Q: The target is the terminase large subunit gp17-like C-terminal domain-containing protein.

Target sequence: MRPEWYELLKGVHYLGYHTERTMSYAYDKARDFTLATTNESEIKEIRDLIRRGGMKGVIWVIEGRGSEDGSTAYYLREVFHPDHIRKAVRGDTPGARKKFEYILEGKGQTFGKGIRLDHHVWFPDFLEANGNFGFGLDNLRDDTAKASFLDMARPFFILK

Starting minibinder: SNNSYFEVKPDDMIKAAEKKLAEAENNPLLLLDFIDILEQMGVNPKKLKETKKAVKKAKSKKEIKEGIKEVLKLLEEAVAAAEAAEKQ

This is the structural model for those sequences.
Amino acid sequence: MRPEWYELLKGVHYLGYHTERTMSYAYDKARDFTLATTNESEIKEIRDLIRRGGMKGVIWVIEGRGSEDGSTAYYLREVFHPDHIRKAVRGDTPGARKKFEYILEGKGQTFGKGIRLDHHVWFPDFLEANGNFGFGLDNLRDDTAKASFLDMARPFFILK
Amino acid sequence: SNNSYFEVKPDDMIKAAEKKLAEAENNPLLLLDFIDILEQMGVNPKKLKETKKAVKKAKSKKEIKEGIKEVLKLLEEAVAAAEAAEKQ
């Protein structure tokens, strides 16, 4: 394994969340390794970490897929290291009704159309504890949750 | 799509897959989920579709274990192919 990946995983972990209901556009229209957000406090924190020499850390991105019966399926879509924050422009959030001021950008790993999370026995308690996902971007401080996401993703890091 | 920042040793990946798939012995839905990801990432979709059908029809833990073994074999082949391509 490359040293950069281990160093990034030792850093700060964030949880990003996308659902079409809230964002007004499908996740598949977003570019890989980007996250649109209005969360000013987490953006300020990540910006400060980037200034200190290239943030050590990652964002785990979850997509919520709703169905007509009101249930939601949850998928881990990607993990990426954010190395840049910029102002959003019109094409970043195609058709969004909400104004999103910031785009987090970086490099990382996608997992196809997503690793299904809600089939795992640990996930309902995780979801209850993380409620609204910090309105789409939240600091992930729980070491058990970090380990769970890494365990979910590790088999797929080599695949292109 | 992505770069080398997240590369991990093949043995670590296979060990992680073995551990995750061992959980699927008691929850075949996890095996089906794992198959779906591999298929979406281009791992031998013909054989994975056949394995998925076999897992859906499985009536015993032995049949589930056979499905797990086939998935691990296909993953090992994909990892070997990815390593060969990386030498470029």

A: All structures and outcomes here are computed predictions, not laboratory measurements.

Q: Binder Ala16, in helix 1, touches target Arg154 and Pro155. How would Ala16→Ile change the interaction?

A: It likely wouldn't, by prediction, so the start remains the current lead. The binder shifts, and isoleucine meets target Asp151 and Arg154 but leaves Pro155, perhaps an even trade.

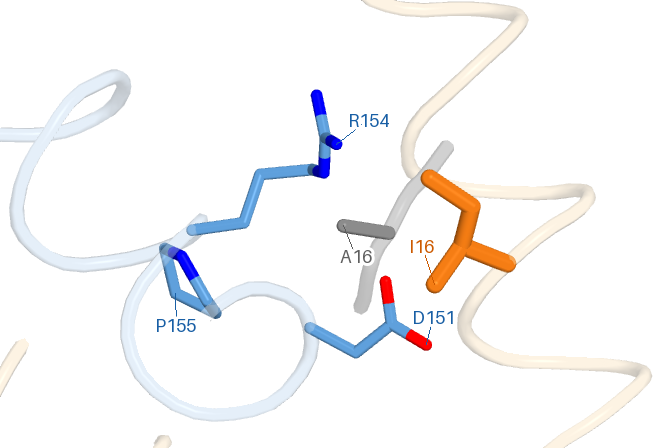
Ala16→Ile, old side chain gray and new orange, with target Asp151, Arg154 and Pro155 in blue. Dashes in these pictures mark polar contacts in a single prediction; the text goes by what most predictions agree on, which may be fewer bonds.

Q: Binder Leu30, in helix 2, rests against target His119 and His120. What is the impact of Leu30→Arg?

A: Predicted binding strength decreases sharply. No reliable bound arrangement emerges; a long, charged side chain may fit this histidine loop poorly.

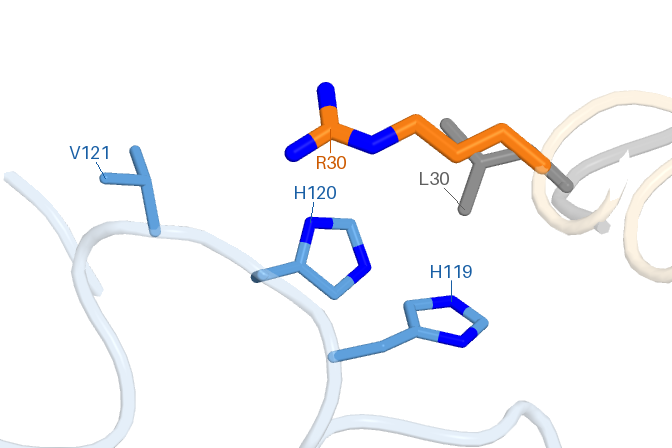
Leu30→Arg with target His119, His120 and Val121.

Q: Binder Leu29 also touches target His119. Does Leu29→Phe strengthen, weaken or preserve binding?

A: Weakens, by this estimate. The ring still meets that histidine, so the contacts don't explain the loss.

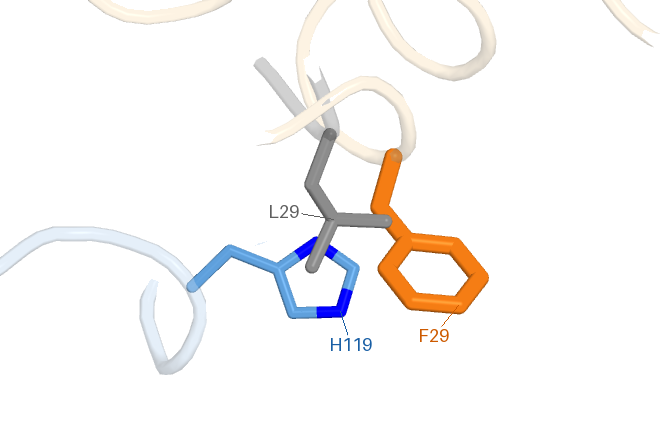
Leu29→Phe with target His119.

Q: Binder Lys9, in a loop, has no lasting target contact. Is the binder worse than the current lead after Lys9→Val?

A: Yes, it is predicted to bind worse. Valine only grazes target Arg154. The binder shifts and loses some packing against target Pro155 and Phe156, suggesting an indirect cost.

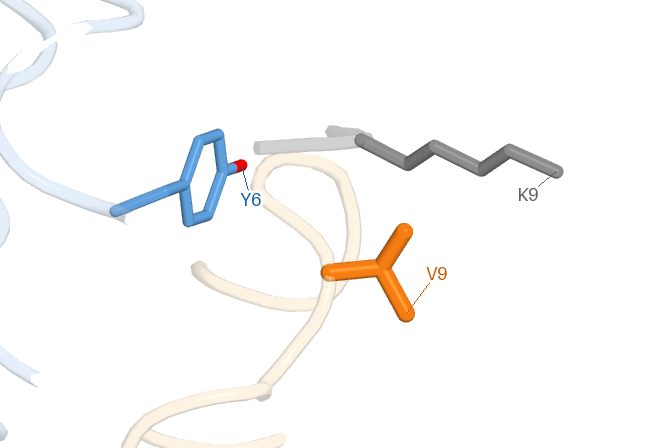
Lys9→Val with target Tyr6, the old binder overlaid on the new pose.

Q: Binder Ile37, in helix 2, lies against target Gly114, Ile115 and Phe156. How would Ile37→Gly change the interaction?

A: It would weaken it greatly, as modelled, leaving no dependable placement. Glycine probably both empties a hydrophobic contact and loosens the helix.

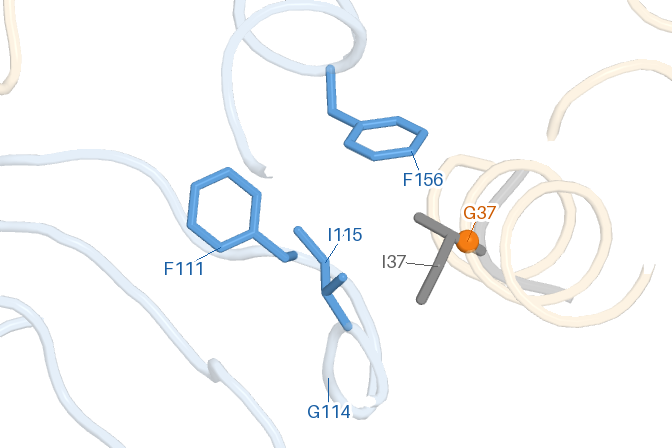
Ile37→Gly overlaid on the earlier pose, with target Phe111, Gly114, Ile115 and Phe156.

Q: Binder loop residue Tyr5 has no consistent partner, while Leu29 touches target His119. What is the impact of Tyr5→Phe together with Leu29→Lys?

A: Computed binding strength decreases. In a shifted pose, Phe5 touches target Trp5 and Gly108, its backbone hydrogen-bonding to the tryptophan, and Lys29 keeps the histidine contact. This step alone cannot assign the loss to either change.

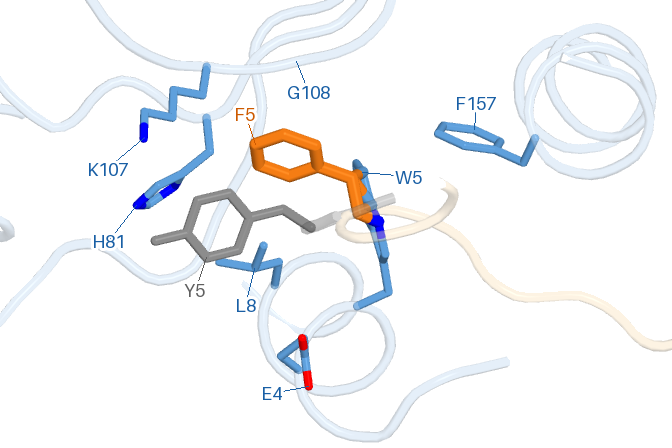
Tyr5→Phe with target residues including Trp5 and Gly108.

Q: Back at binder Leu30, against target His119 and His120, does Leu30→Ser strengthen, weaken or preserve binding?

A: Weakens it greatly, by this estimate, with no convincing bound pose. Since small serine and large arginine both fare badly, the site probably favors leucine's nonpolar shape.

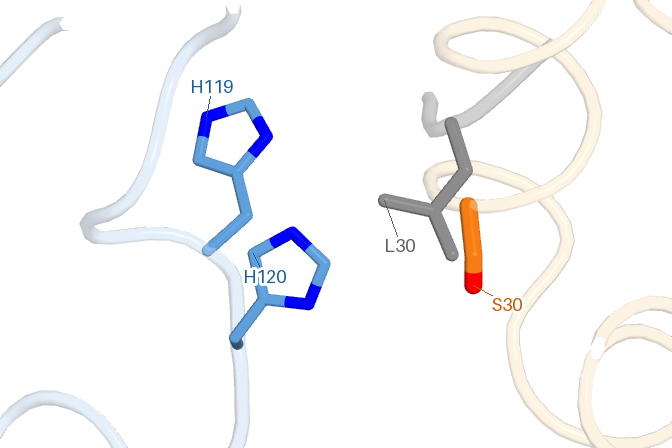
Leu30→Ser with target His119 and His120.

Q: Binder Met13, in helix 1, contacts target Arg154, Pro155, Phe157 and Ile158. Is the binder worse after Met13→Phe?

A: No, predicted binding is about the same. The ring keeps those partners except Phe157, suggesting that either bulky hydrophobic residue serves.

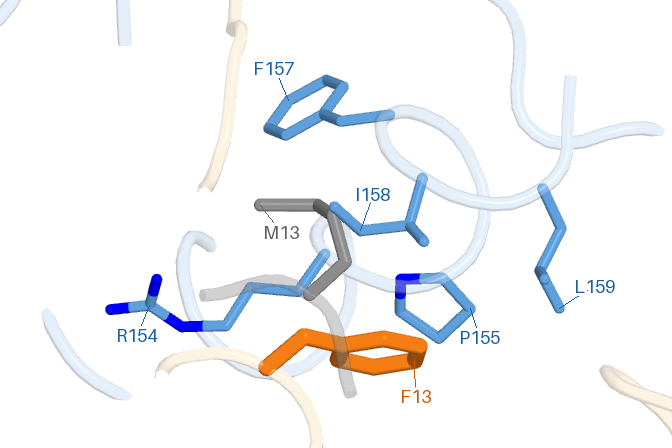
Met13→Phe with target Arg154, Pro155, Phe157, Ile158 and Leu159.

Q: How would Leu29→Lys alone, replacing the binder leucine on target His119, change the interaction?

A: It is expected to weaken it. Lysine still reaches the histidine, but the pose moves and binder Ala16 and Ala17 leave target Pro155. Leucine may seat the binder better than lysine or phenylalanine, and this change could account for the earlier pair's loss.

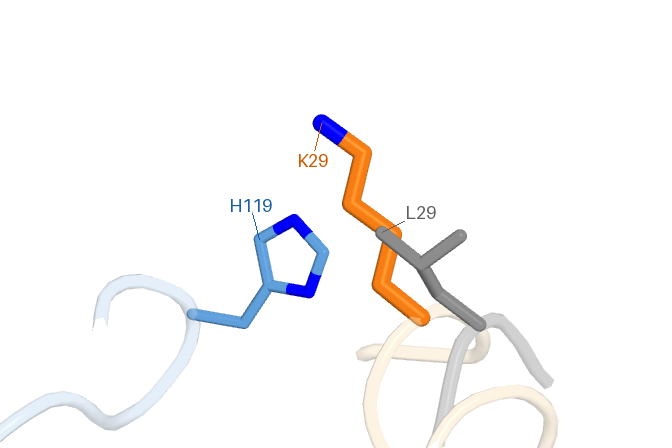
Leu29→Lys with target His119.

Q: Binder Asn2, in the opening loop, makes no persistent contact. What is the impact of Asn2→Phe?

A: Predicted binding strength is essentially unaffected. The ring reaches target Lys107, Gly108, Gln109 and Phe157, but the binder shifts and helix 1 loses contacts with target Asp151 and Pro155, possibly cancelling the gain.

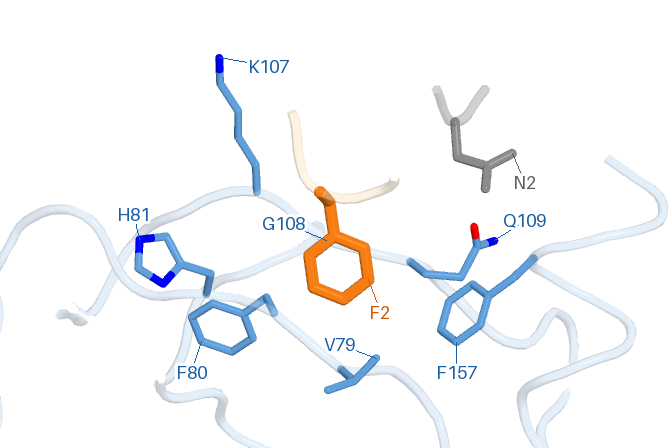
Asn2→Phe with target residues including Lys107, Gly108, Gln109 and Phe157, the old binder overlaid on the new pose.

Q: Binder Lys20, in helix 1, leans on target Asp151 and Met152. Does Lys20→Gln strengthen, weaken or preserve binding?

A: Strengthens it greatly, by this estimate, and this becomes the current lead. Glutamine hydrogen-bonds to the backbone of target Met152, so its neutral amide may anchor the helix more precisely. The binder's opening loop also gains contacts with target Arg2, Pro3 and Gln109.

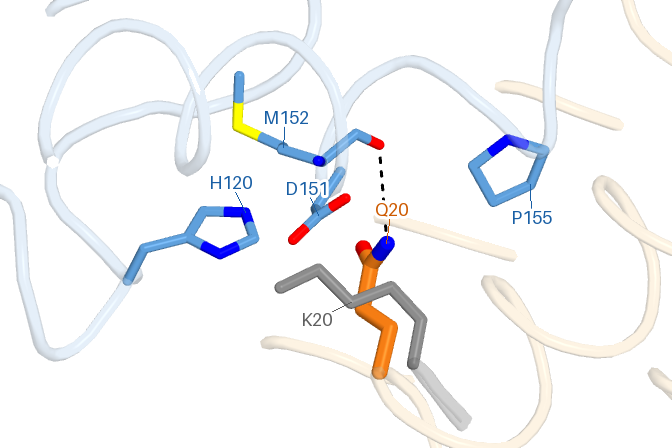
Lys20→Gln with target His120, Asp151, Met152 and Pro155.

Q: Binder Met41, in helix 2, touches target Phe156 and Leu159. Is the binder worse than the current lead after Met41→Ala?

A: No, it is predicted to bind better, and the change is kept. Alanine touches target Ile158 and Leu159, while binder Asn3 gains target Gln109 and Thr110. A smaller side chain may let the surfaces settle together more easily.

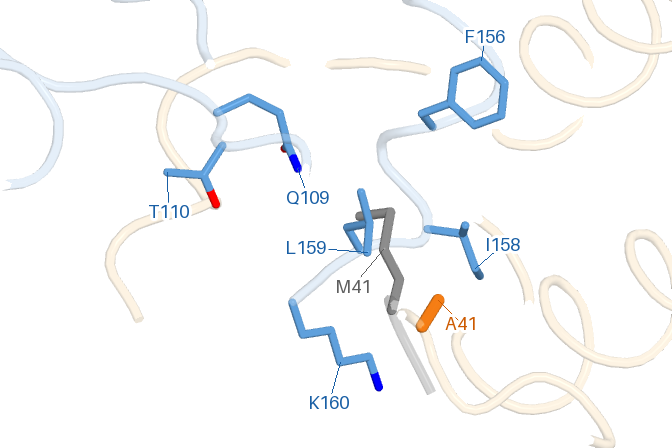
Met41→Ala with target residues including Phe156, Ile158 and Leu159.

Q: Binder Asn3 now touches target Gln109 and hydrogen-bonds to Thr110 and Lys160. How would Asn3→Glu change the interaction?

A: It would weaken it, by prediction. Glutamate forms a salt bridge with target Arg2 instead, which apparently doesn't repay the lost hydrogen bonds.

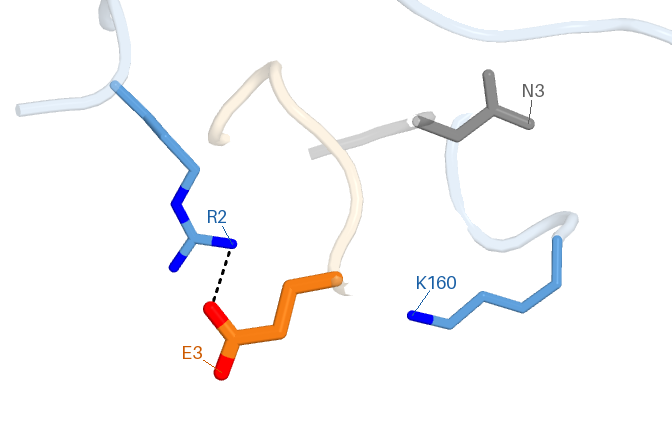
Asn3→Glu with target Arg2 and Lys160, the old binder overlaid on the new pose.

Q: Binder Ala16 still sits against target Arg154 and Pro155. What is the impact of Ala16→Asp?

A: Modelled binding strength decreases sharply. Aspartate forms a salt bridge with target Arg154 but lies near negatively charged Asp151, and the binder moves. Since isoleucine is tolerated in the starting design, charge is a likelier cause than size.

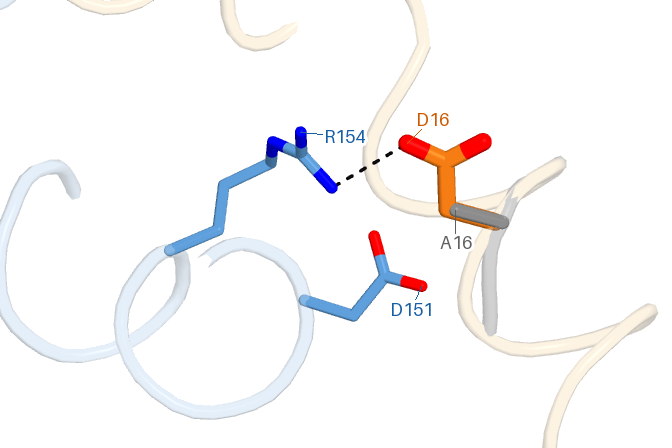
Ala16→Asp with target Asp151 and Arg154, the old binder overlaid on the new pose.

Q: Binder loop residue Glu7 has a salt bridge to target Arg2 and backbone hydrogen bonds with Pro3 and Trp5. Binder Leu75, in helix 4, touches target Ile158. Do Glu7→Val and Leu75→Tyr together strengthen, weaken or preserve binding?

A: They strengthen it, by this estimate, and both join the current lead. Valine gives up the salt bridge but keeps the backbone bonds and lies against target Arg2, Pro3 and Glu4. Tyrosine touches target Pro155 and Ile158 and hydrogen-bonds to the proline's backbone. Either change, or both, could supply the gain.

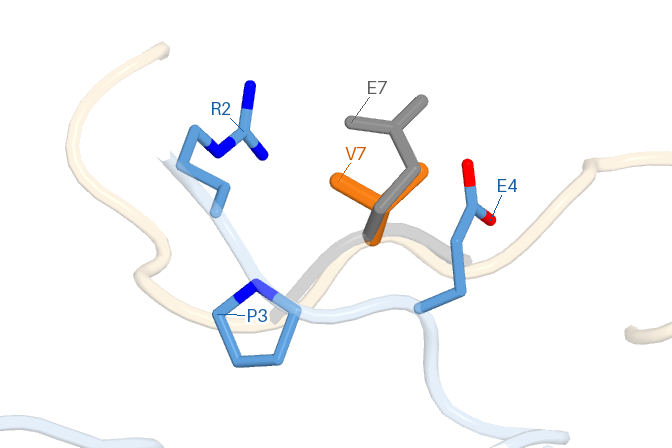
Glu7→Val with target Arg2, Pro3 and Glu4.

Q: Binder Leu30 contacts target His119 and His120, and binder Ala41 contacts target Ile158 and Leu159. Is the binder worse after Leu30→Gln with Ala41→Leu?

A: Yes, it is predicted to bind far worse. Gln30 keeps both histidines and hydrogen-bonds to the His119 backbone, while Leu41 meets target Pro155, Phe156 and Leu159. The pose shifts, and binder Phe6 loses target Trp5, Phe80 and Gly108. Polarity at 30 and bulk at 41 are both plausible causes, but this step doesn't separate them.

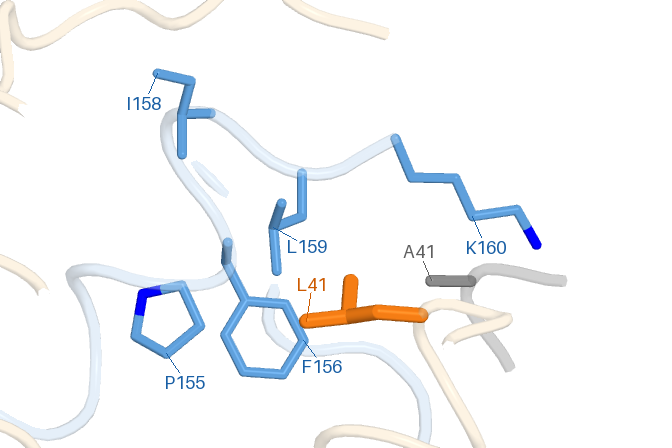
Ala41→Leu with target Pro155, Phe156, Ile158, Leu159 and Lys160.

Q: Which design is best overall?

A: The one carrying Glu7→Val, Lys20→Gln, Met41→Ala and Leu75→Tyr. It is predicted to bind far better than the start, with a confidently modelled interface.

Its sequence: SNNSYFVVKPDDMIKAAEKQLAEAENNPLLLLDFIDILEQAGVNPKKLKETKKAVKKAKSKKEIKEGIKEVLKLYEEAVAAAEAAEKQ

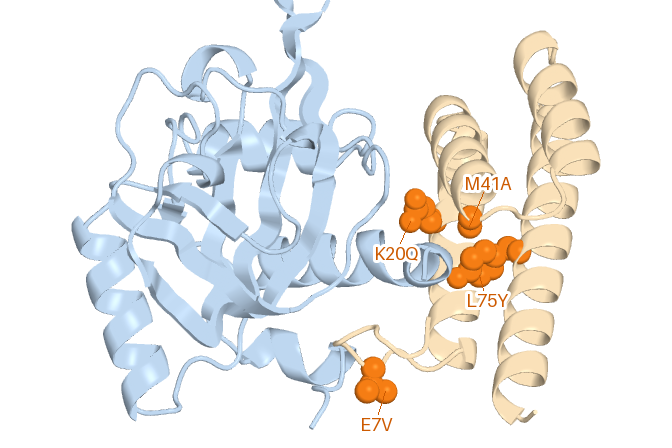
The final complex, target pale blue and binder pale orange, with side chains that differ from the start as orange spheres.

Q: What does this target want from a binder?

A: The predictions favor nonpolar cover for the target helix from Pro155 to Leu159, supported by hydrogen bonds to the target backbone. On the binder, that means Ile37, methionine or phenylalanine at 13, small alanine at 41, and glutamine at 20 to reach target Met152. Against the target's histidine loop, they favor leucine at binder positions 29 and especially 30.

Binder Val7 and Tyr75 are favored as a pair. Binder Phe6, nestled among target Trp5, Phe80 and Phe157, and binder Phe34, on target Pro155 and Phe156, also look central, though no step changes them.

The predictions argue against glycine at binder position 37, polar or charged residues at 30, acidic ones at 16 or 3, and valine at 9. Extra contacts or a new salt bridge alone do not ensure better predicted binding.